# Fitting an antibody to a Varibaculum DUF3107 protein

The starting design is an antibody Fv whose heavy-chain loops lie along a helix of the target, a DUF3107 domain-containing protein from Varibaculum. Its light chain meets the loop following a neighbouring strand. Every structure and binding outcome here comes from computational prediction, not from laboratory measurement.

Target: MNISLGLKGVAKTLELEVAMDADQIKATLQAALDKPEELLSLTNKQGQQVLINPHLIAYCQISETQPQRVGFGIG

Starting design: VH: QVQLVQSGAEMKKPGASVKVSCKASGYTFTSDTIHWVRQAPGQGLEWMGWIFPKSGKTNYAQKFQDWVTMTRDTSINTAYMELRLRSDDTAVYYCARSNLLNSPSYFDDWGQGTLVTVSS VL: DIQMTQSPSFLSASVGDRVTITCRASQGINIFLAWYQQKPGKAPKLLIYAANNLHRGVPSRFGGSGSGTEFTLTISSLQPEDFATYYCQQSYDSPITFGPGTKVEIK

A model of the two together, with the target as the first chain:
Amino acid sequence: MNISLGLKGVAKTLELEVAMDADQIKATLQAALDKPEELLSLTNKQGQQVLINPHLIAYCQISETQPQRVGFGIG
Amino acid sequence: QVQLVQSGAEMKKPGASVKVSCKASGYTFTSDTIHWVRQAPGQGLEWMGWIFPKSGKTNYAQKFQDWVTMTRDTSINTAYMELRLRSDDTAVYYCARSNLLNSPSYFDDWGQGTLVTVSS
Amino acid sequence: DIQMTQSPSFLSASVGDRVTITCRASQGINIFLAWYQQKPGKAPKLLIYAANNLHRGVPSRFGGSGSGTEFTLTISSLQPEDFATYYCQQSYDSPITFGPGTKVEIK
């Protein structure tokens, strides 16, 4: 799944492809809001760890990862 | 610190149901997922699904979708797994905690296991 | 479903030996792999998460490596208490799946 995190005071959204379905993402966000003094650590599908201050989370847009469109060679 | 204490061993017949409890302490029960994993005698580990105690939302492995029901009671910090038993469901059933803030779907803490024996 | 395999299925080694266990995934799982230790009659215990991170309280003789489809668990100096079965587990895609296990015996 892809997520776009809106952060308070930050104009650009944080874009992540995560190894979680929509229900896991929702549960993770709820857990972060319930423990806002602890960092939220998300690891994207590229293996990069992203640490987020839950106090700064404004919104999260969840979308399915689109299948990559591959242009076929002309030949 | 974190403890998951499960109910005792059960002996059942095929067609009966079993309800295994998992009482949590040492962390905020509603802030993490509880997963259920079973292990048949002499065999490896098989994931059954998870529940998020805050909402009660569940996600079951397709193999168990029509057979398992996972519930919880947040007033006593306890998760439950109920399974309609078939003859091949003899196993140790574990509950395990996954910390949603650090390691989703890695099982940081496990209950001691509950042996369910199905005999005809 | 992502199938996990382990090799060897069984090994016997002496105290102090370096032991290496291999786990393979049927498709790329990046670093979404954990290792567990299970002693007879006990629940599994998390050793390594995200391929190479040592879980809290785990002795430093344990180490993990790999990414993609091939992963290793290494015990740098085998101790008597390391007699156990070791399982890998992927968390890249649902359903969560485990390897079949590697049983380690002390000579």
């Amino acid at each position: 799944m892809n997520i776009s995190l809106g952060l308070k005071g930050v104009a650009k959204t944080l874009e992540l492809e995560v190894a979680m379905d929509a229900d896991q993402i929702k549960a993770t966000l709820q857990a972060a809001l319930d423990k806002p003094e602890e960092l939220l650590s998300l690891t994207n599908k590229q293996g990069q760890q992203v640490l987020i201050n839950p106090h700064l989370i404004a919104y999260c847009q969840i979308s399915e990862t689109q299948p990559q469109r591959v242009g076929f060679g002309i030949g | 610190q974190v403890q998951l204490v499960q109910s005792g061993a059960e002996m059942k017949k095929p067609g009966a149901s079993v309800k295994v409890s998992c009482k949590a302490s040492g962390y905020t029960f509603t802030s993490d997922t509880i997963h259920w994993v079973r292990q048949a005698p002499g065999q490896g580990l098989e994931w059954m699904g998870w529940i998020f105690p805050k909402s009660g939302k569940t996600n079951y492995a397709q193999k168990f979708q029509d057979w398992v029901t996972m519930t919880r009671d947040t007033s006593i910090n306890t998760a439950y797994m109920e399974l309609r038993l078939r003859s091949d469901d003899t196993a140790v059933y574990y509950c395990a905690r996954s910390n949603l803030l650090n390691s989703p779907s890695y099982f940081d803490d496990w209950g001691q296991g509950t042996l369910v024996t199905v005999s005809s | 479903d992502i199938q996990m395999t382990q090799s060897p299925s069984f090994l016997s080694a002496s105290v102090g030996d370096r032991v290496t266990i291999t786990c393979r995934a049927s498709q790329g799982i990046n670093i979404f792999l954990a290792w567990y230790q299970q002693k007879p009659g006990k629940a599994p215990k998390l050793l390594i998460y995200a391929a190479n991170n040592l879980h809290r309280g785990v002795p430093s003789r344990f180490g993990g490596s790999g990414s993609g489809t091939e992963f290793t668990l290494t015990i740098s100096s085998l101790q008597p208490e390391d007699f156990a079965t070791y399982y890998c587990q992927q968390s890249y895609d649902s359903p969560i799946t485990f390897g079949p296990g590697t049983k380690v015996e002390i000579k």

Antibody residues carry H: or L: for heavy or light chain and are numbered sequentially along each chain. Target residues have no prefix.

On the helix, H:W50 rests against D23 and Q24, H:F52 against A27 and Q30, and H:L100 against A27, T28 and A31. H:K57 and H:K54 form salt bridges with D23 and D34. H:L101 covers the helix's end and bonds, backbone to backbone, with strand residue S41. L:F32 and L:Y92 meet the loop at K45.

## CDR-H2 and the light-chain loops

Is H:K57L/H:T58A/H:S103H/L:N30S predicted to bind better, worse or the same?

Result: Better, and it becomes the working design. L:S30 keeps asparagine's hydrogen bond to the K45 backbone and adds one to G47, perhaps because a short hydroxyl fits this loop. H:L57 still touches D23, without the salt bridge, while H:A58 and H:H103 make no steady contact. No single change can take the credit.

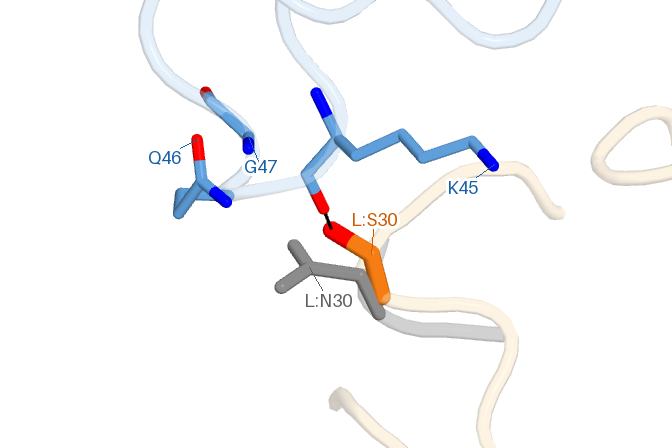
L:N30S beside K45, Q46 and G47, with the old side chain gray, the new one orange and target residues blue. Here and below, any dashes link polar atoms that lie close in one sampled model; the discussion ignores those that don't recur across predictions.

With H:F52G/L:S30Q/L:Y92R, is predicted binding tightened or loosened?

Result: Greatly loosened, and the complex cannot be placed reliably. Glycine removes the ring that covered A27 and Q30, glutamine lengthens the side chain beside the loop, and arginine could repel K45. These explanations remain guesses.

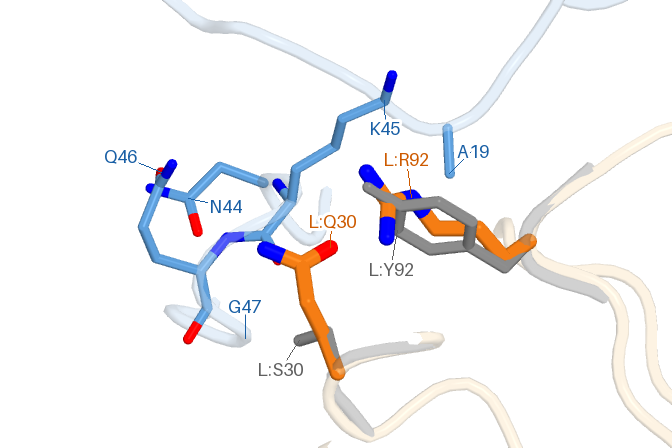
L:S30Q/L:Y92R, laid onto the earlier pose, near N44, K45 and G47.

## CDR-H3, CDR-H1 and the end of the helix

Does H:F52L/H:L101F/H:S105F/L:I31A weaken or strengthen the modelled association?

Result: Weakens it sharply, leaving the geometry uncertain. Phenylalanine may crowd leucine's place by A31 and A32, and it cannot replace serine's hydrogen bond to Q24. Side chains also shrink at H:52 and L:31.

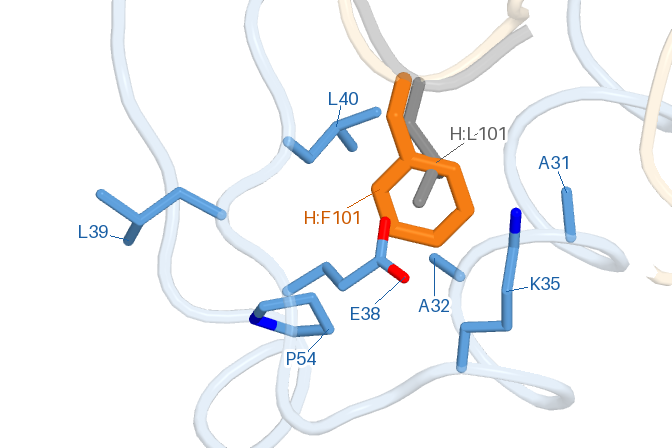
H:L101F near A31, A32, K35 and E38.

Is predicted binding preserved in H:S98N/H:N102K/H:S105L?

Result: Preserved and improved, so this becomes the working design. The new side chains hardly engage the target, and H:L105 gives up the Q24 hydrogen bond. However, H:H103 now bonds to the S41 backbone and rests against L42, while H:D32 pairs with K35. The changes may help by reshaping CDR-H3.

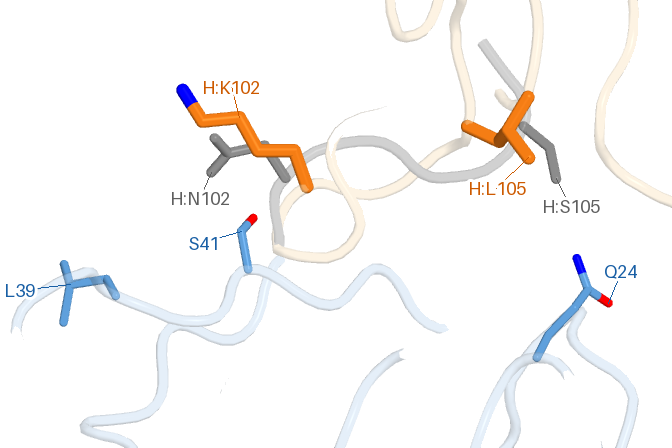
H:S105L and H:N102K near Q24, L39 and S41.

What happens to computed binding with H:S31R/H:D32N/H:L101K?

Result: It gets weaker. H:K101 gains a salt bridge with E38 but loses leucine's contacts with A31, A32 and K35. H:R31 brings positive charge close to K35, and H:N32 drops the salt bridge there. The new charge pair apparently cannot cover these costs.

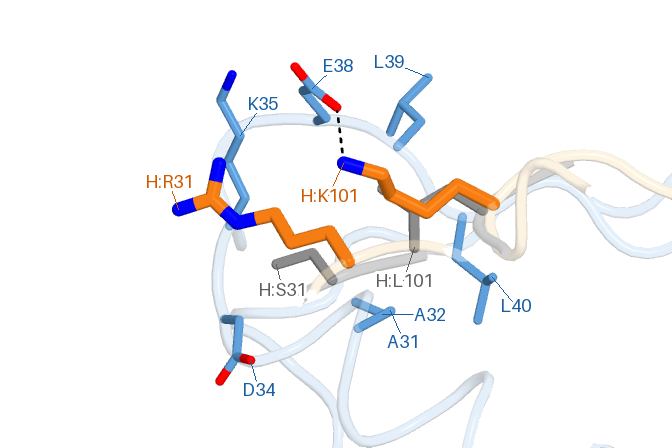
H:L101K and H:S31R near A31, K35 and E38.

Is H:Y106R expected to bind better, worse or the same?

Result: Better, and it is carried forward. Neither tyrosine nor arginine steadily touches the target from this CDR-H3 position, and the H:D32 salt bridge with K35 disappears. The contacts do not explain the gain.

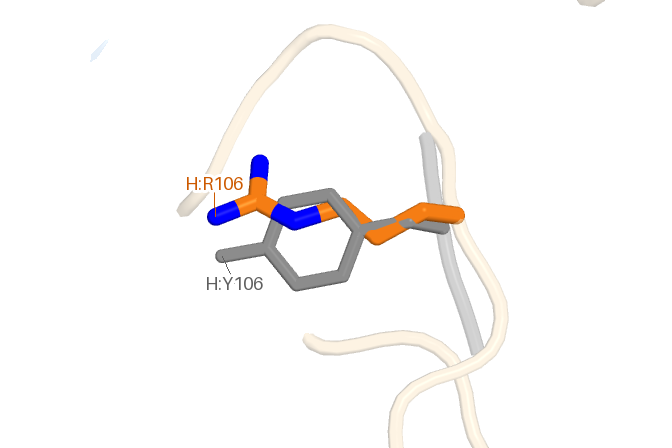
H:Y106R, with no target residue close enough to draw.

With H:S31P, is modelled binding tightened or loosened?

Result: Seemingly neither, so serine stays. Proline extends the K35 contact to A31 and D34, and both H:D32 and H:N99 engage K35. More contacts need not mean a better design.

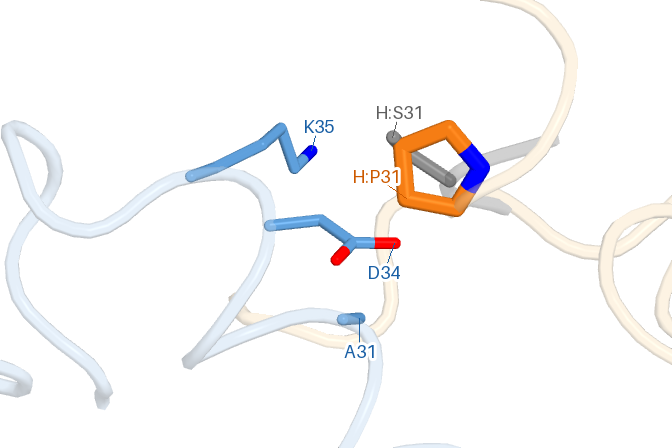
H:S31P beside A31, D34 and K35.

## The helix face and its neighbours

Does H:K54T/H:N59L/L:Y92R weaken or strengthen the predicted association?

Result: Weakens it greatly. Threonine loses lysine's salt bridge with D34, leucine loses the hydrogen bond H:N59 now makes to D23, and arginine puts like charge beside K45. Each is a plausible cost.

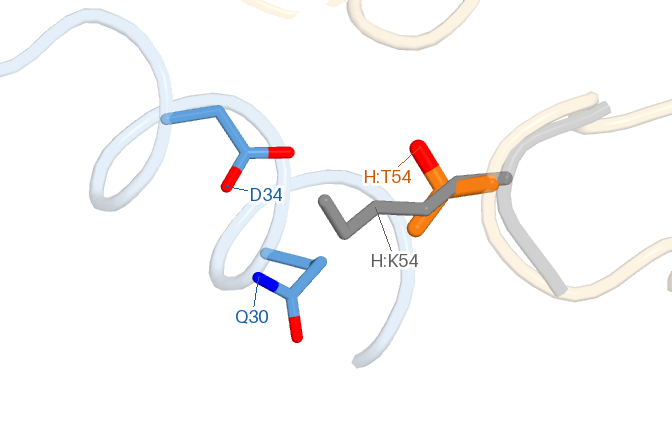
H:K54T near Q30 and D34.

Is computed binding preserved in H:F52Y/H:K54R/H:S55T/H:H103Q?

Result: Yes, essentially, and the working design stands. Tyrosine keeps the A27 and Q30 contacts, arginine keeps the D34 salt bridge, and glutamine still lies against M20 and L42. H:T55 stays clear of the target. New hydrogen bonds from H:Y52 to the A31 backbone and H:Q103 to the T43 backbone bring no net gain.

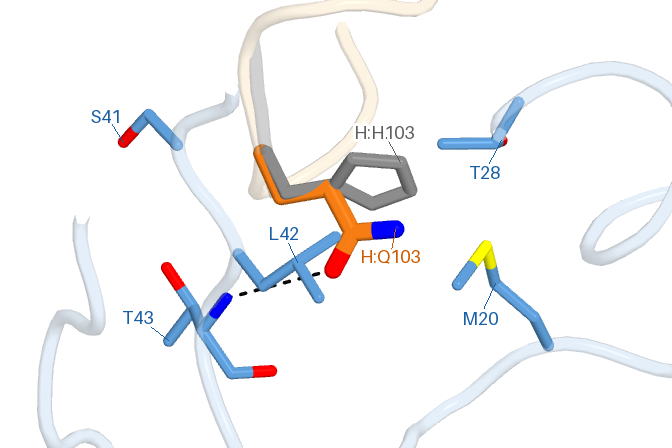
H:H103Q near M20, S41, L42 and T43.

What happens to predicted binding with H:L57D/H:L100I/H:L105Y/L:I31D?

Result: It gets much weaker. H:D57 leaves D23, possibly repelled, H:I100 loses A31, and L:D31 only grazes G47. H:Y105 hydrogen-bonds to Q24, but H:H103 loses M20 and its S41 backbone bond, suggesting a disturbed CDR-H3.

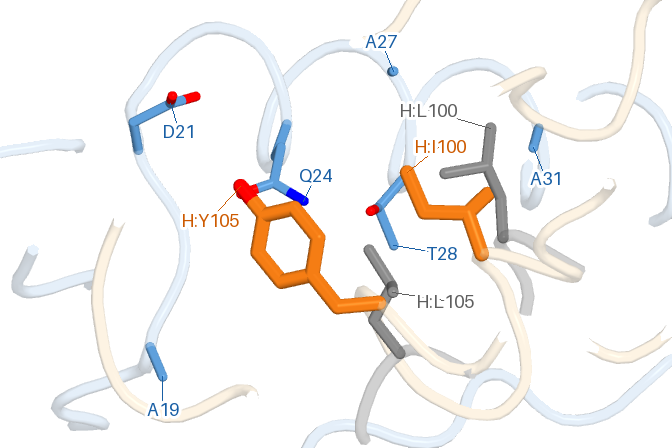
H:L100I and H:L105Y near Q24, A27, T28 and A31.

Is H:L57S modelled as better, worse or the same?

Result: The same, and leucine stays. Serine gives up the D23 contact at no evident cost, so that contact probably contributes little.

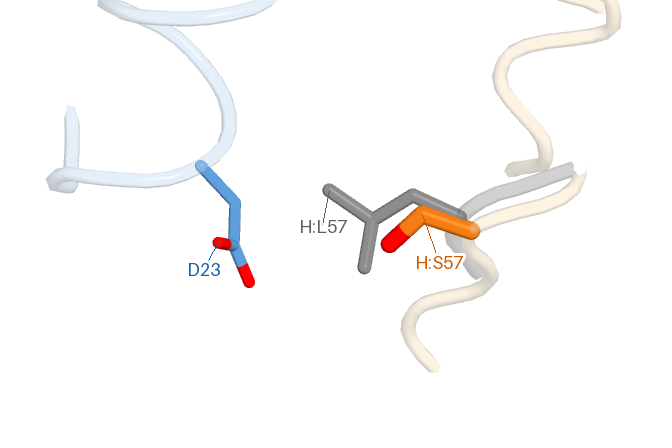
H:L57S near D23.

With H:L101H/H:P104T/L:S30W, is predicted binding tightened or loosened?

Result: Much loosened, by the look of it. Histidine keeps leucine's contacts and adds a bond to the K35 backbone, but is more polar against the alanines. Threonine largely loses proline's contact with T43 and may leave the loop more flexible. Tryptophan rests against K45 but forfeits the G47 bond.

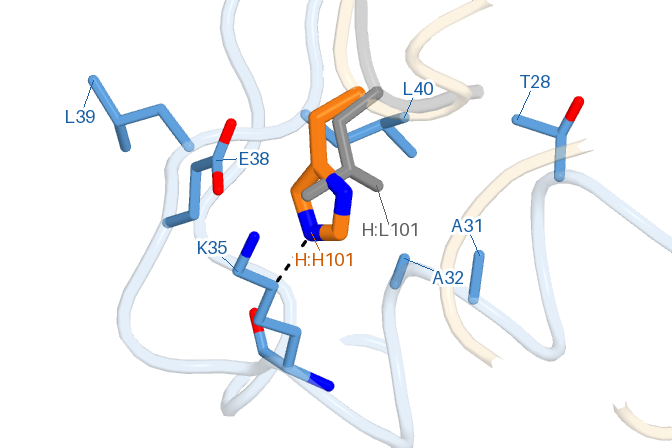
H:L101H near A31, A32, K35 and E38.

Does H:W50K weaken or strengthen the computed association?

Result: Does neither, and tryptophan stays. Lysine trades the ring's contacts with D23 and Q24 for a hydrogen bond to Q24. H:F52 leaves Q30 to touch both residues, which may compensate.

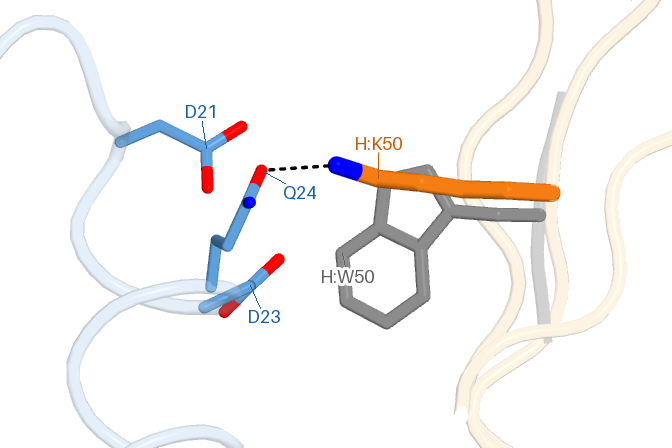
H:W50K near D21, D23 and Q24.

Is predicted binding preserved in H:W50L/H:L57F/L:S30F?

Result: No, it is greatly reduced, and no dependable arrangement emerges. The heavy-chain changes reshuffle hydrophobic bulk beside D23, while L:F30 lacks the hydroxyl that serine offered the K45 loop. Since H:50 and H:57 each tolerate another substitution, L:F30 is a suspect, though unproven.

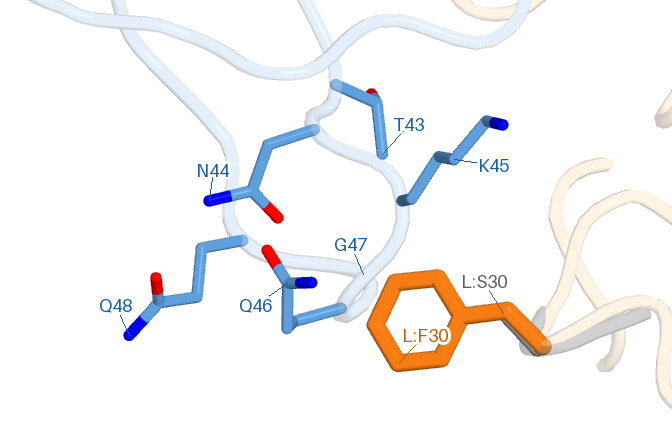
L:S30F, laid onto the earlier pose, near K45, Q46 and G47.

## The strand edge and the K45 loop

What happens to modelled binding with H:S31E/H:N59S/H:H103G?

Result: It gets weaker. Glutamate gains a salt bridge with K35, but H:S59 loses the D23 hydrogen bond. Glycine keeps the S41 backbone bond while losing M20, L42 and T43, which suggests histidine's side chain does useful work.

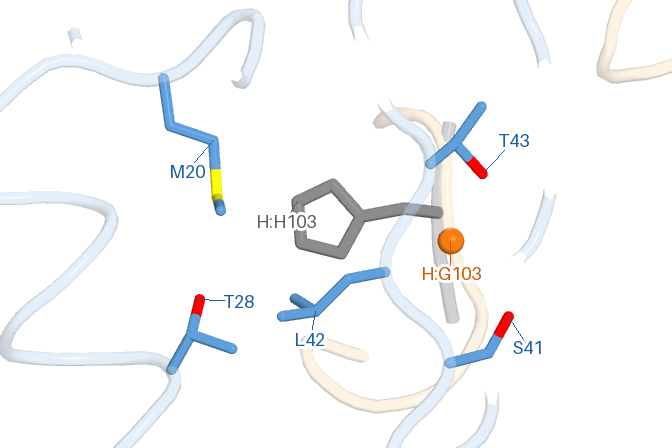
H:H103G near M20, S41, L42 and T43.

Is H:H103Y/H:L105S/L:S30N predicted to be better, worse or the same?

Result: Far worse. The returns to starting residues restore the Q24 hydrogen bond and Q46 contact but lose the G47 bond. Tyrosine, perhaps too large here, loses histidine's hold on M20, S41 and L42 and only brushes T43.

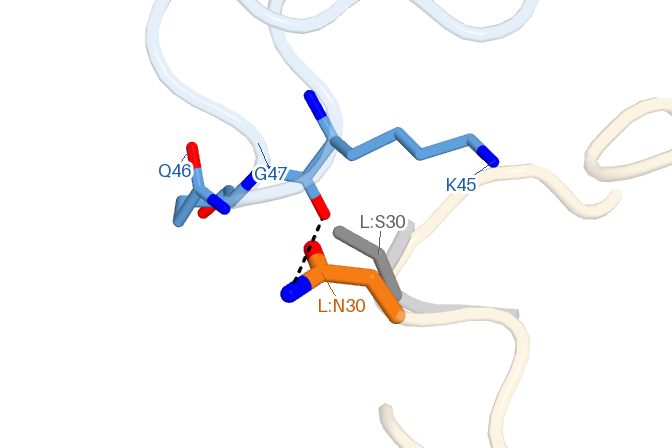
L:S30N beside K45, Q46 and G47.

With H:L100V/L:I31G/L:F32N/L:Y92F, is computed binding tightened or loosened?

Result: Greatly loosened, with the antibody's placement in doubt. Every side chain shrinks. Valine may fall short on the helix, while the light chain gives up bulk beside G47 and the ring that spanned A19 and T43 through K45.

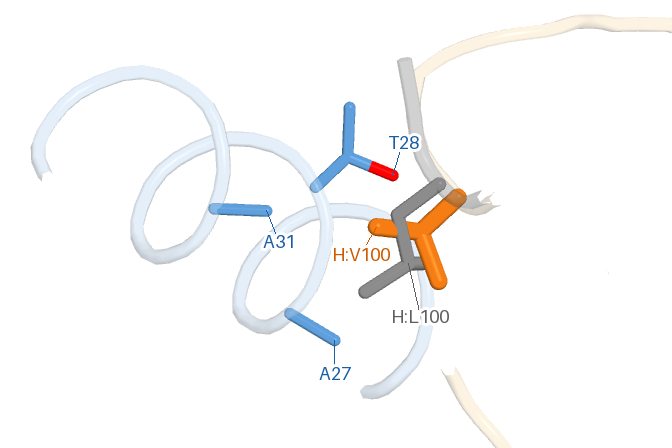
H:L100V near A27, T28 and A31.

Does H:K102Q weaken or strengthen the predicted association?

Result: Does neither, so lysine stays. Both residues only skim the target around S41, and the positive charge seems dispensable. H:H103 gains a hydrogen bond to T28 without evident benefit.

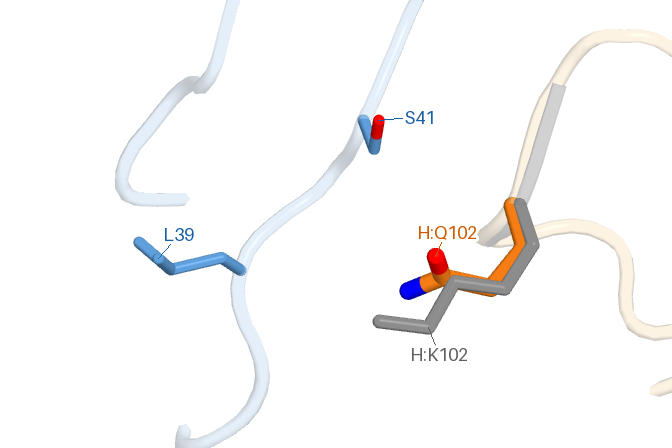
H:K102Q near L39 and S41.

## What this target wants

The best design combines H:K57L/H:T58A/H:S98N/H:N102K/H:S103H/H:S105L/H:Y106R/L:N30S. It is predicted to bind far better than the start, with a confidently modelled interface.

Final design: VH: QVQLVQSGAEMKKPGASVKVSCKASGYTFTSDTIHWVRQAPGQGLEWMGWIFPKSGLANYAQKFQDWVTMTRDTSINTAYMELRLRSDDTAVYYCARNNLLKHPLRFDDWGQGTLVTVSS VL: DIQMTQSPSFLSASVGDRVTITCRASQGISIFLAWYQQKPGKAPKLLIYAANNLHRGVPSRFGGSGSGTEFTLTISSLQPEDFATYYCQQSYDSPITFGPGTKVEIK

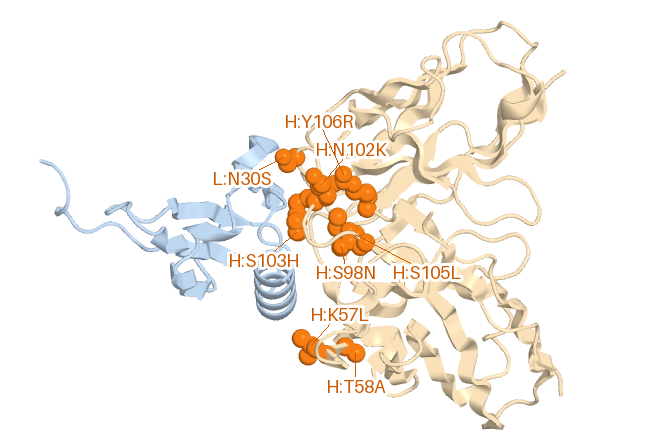
The final complex, with the target pale blue, the antibody pale orange and side chains that differ from the start as orange spheres.

Most changes come in groups, so preferences at single positions are inferences. Along the helix, the predictions favor leucines at H:100 and H:101 over the small residues A27, A31 and A32, with an aromatic ring at H:52. They favor a long positive side chain at H:54 for D34 and asparagine at H:59 for D23.

At the strand, they favor backbone bonds to S41, histidine or glutamine at H:103 against M20 and L42, and proline at H:104. The K45 loop appears to suit a small hydroxyl at L:30, isoleucine at L:31 and aromatics at L:32 and L:92. Arginine at H:106 helps without steady contact, while H:31, H:50, H:57 and H:102 allow some variation.

The predictions argue against positive charge facing K35 or K45, bulky rings at L:30, and trimming several central hydrophobic side chains together. They also discourage chasing an extra salt bridge or hydrogen bond at the expense of CDR-H3's fit between helix and strand.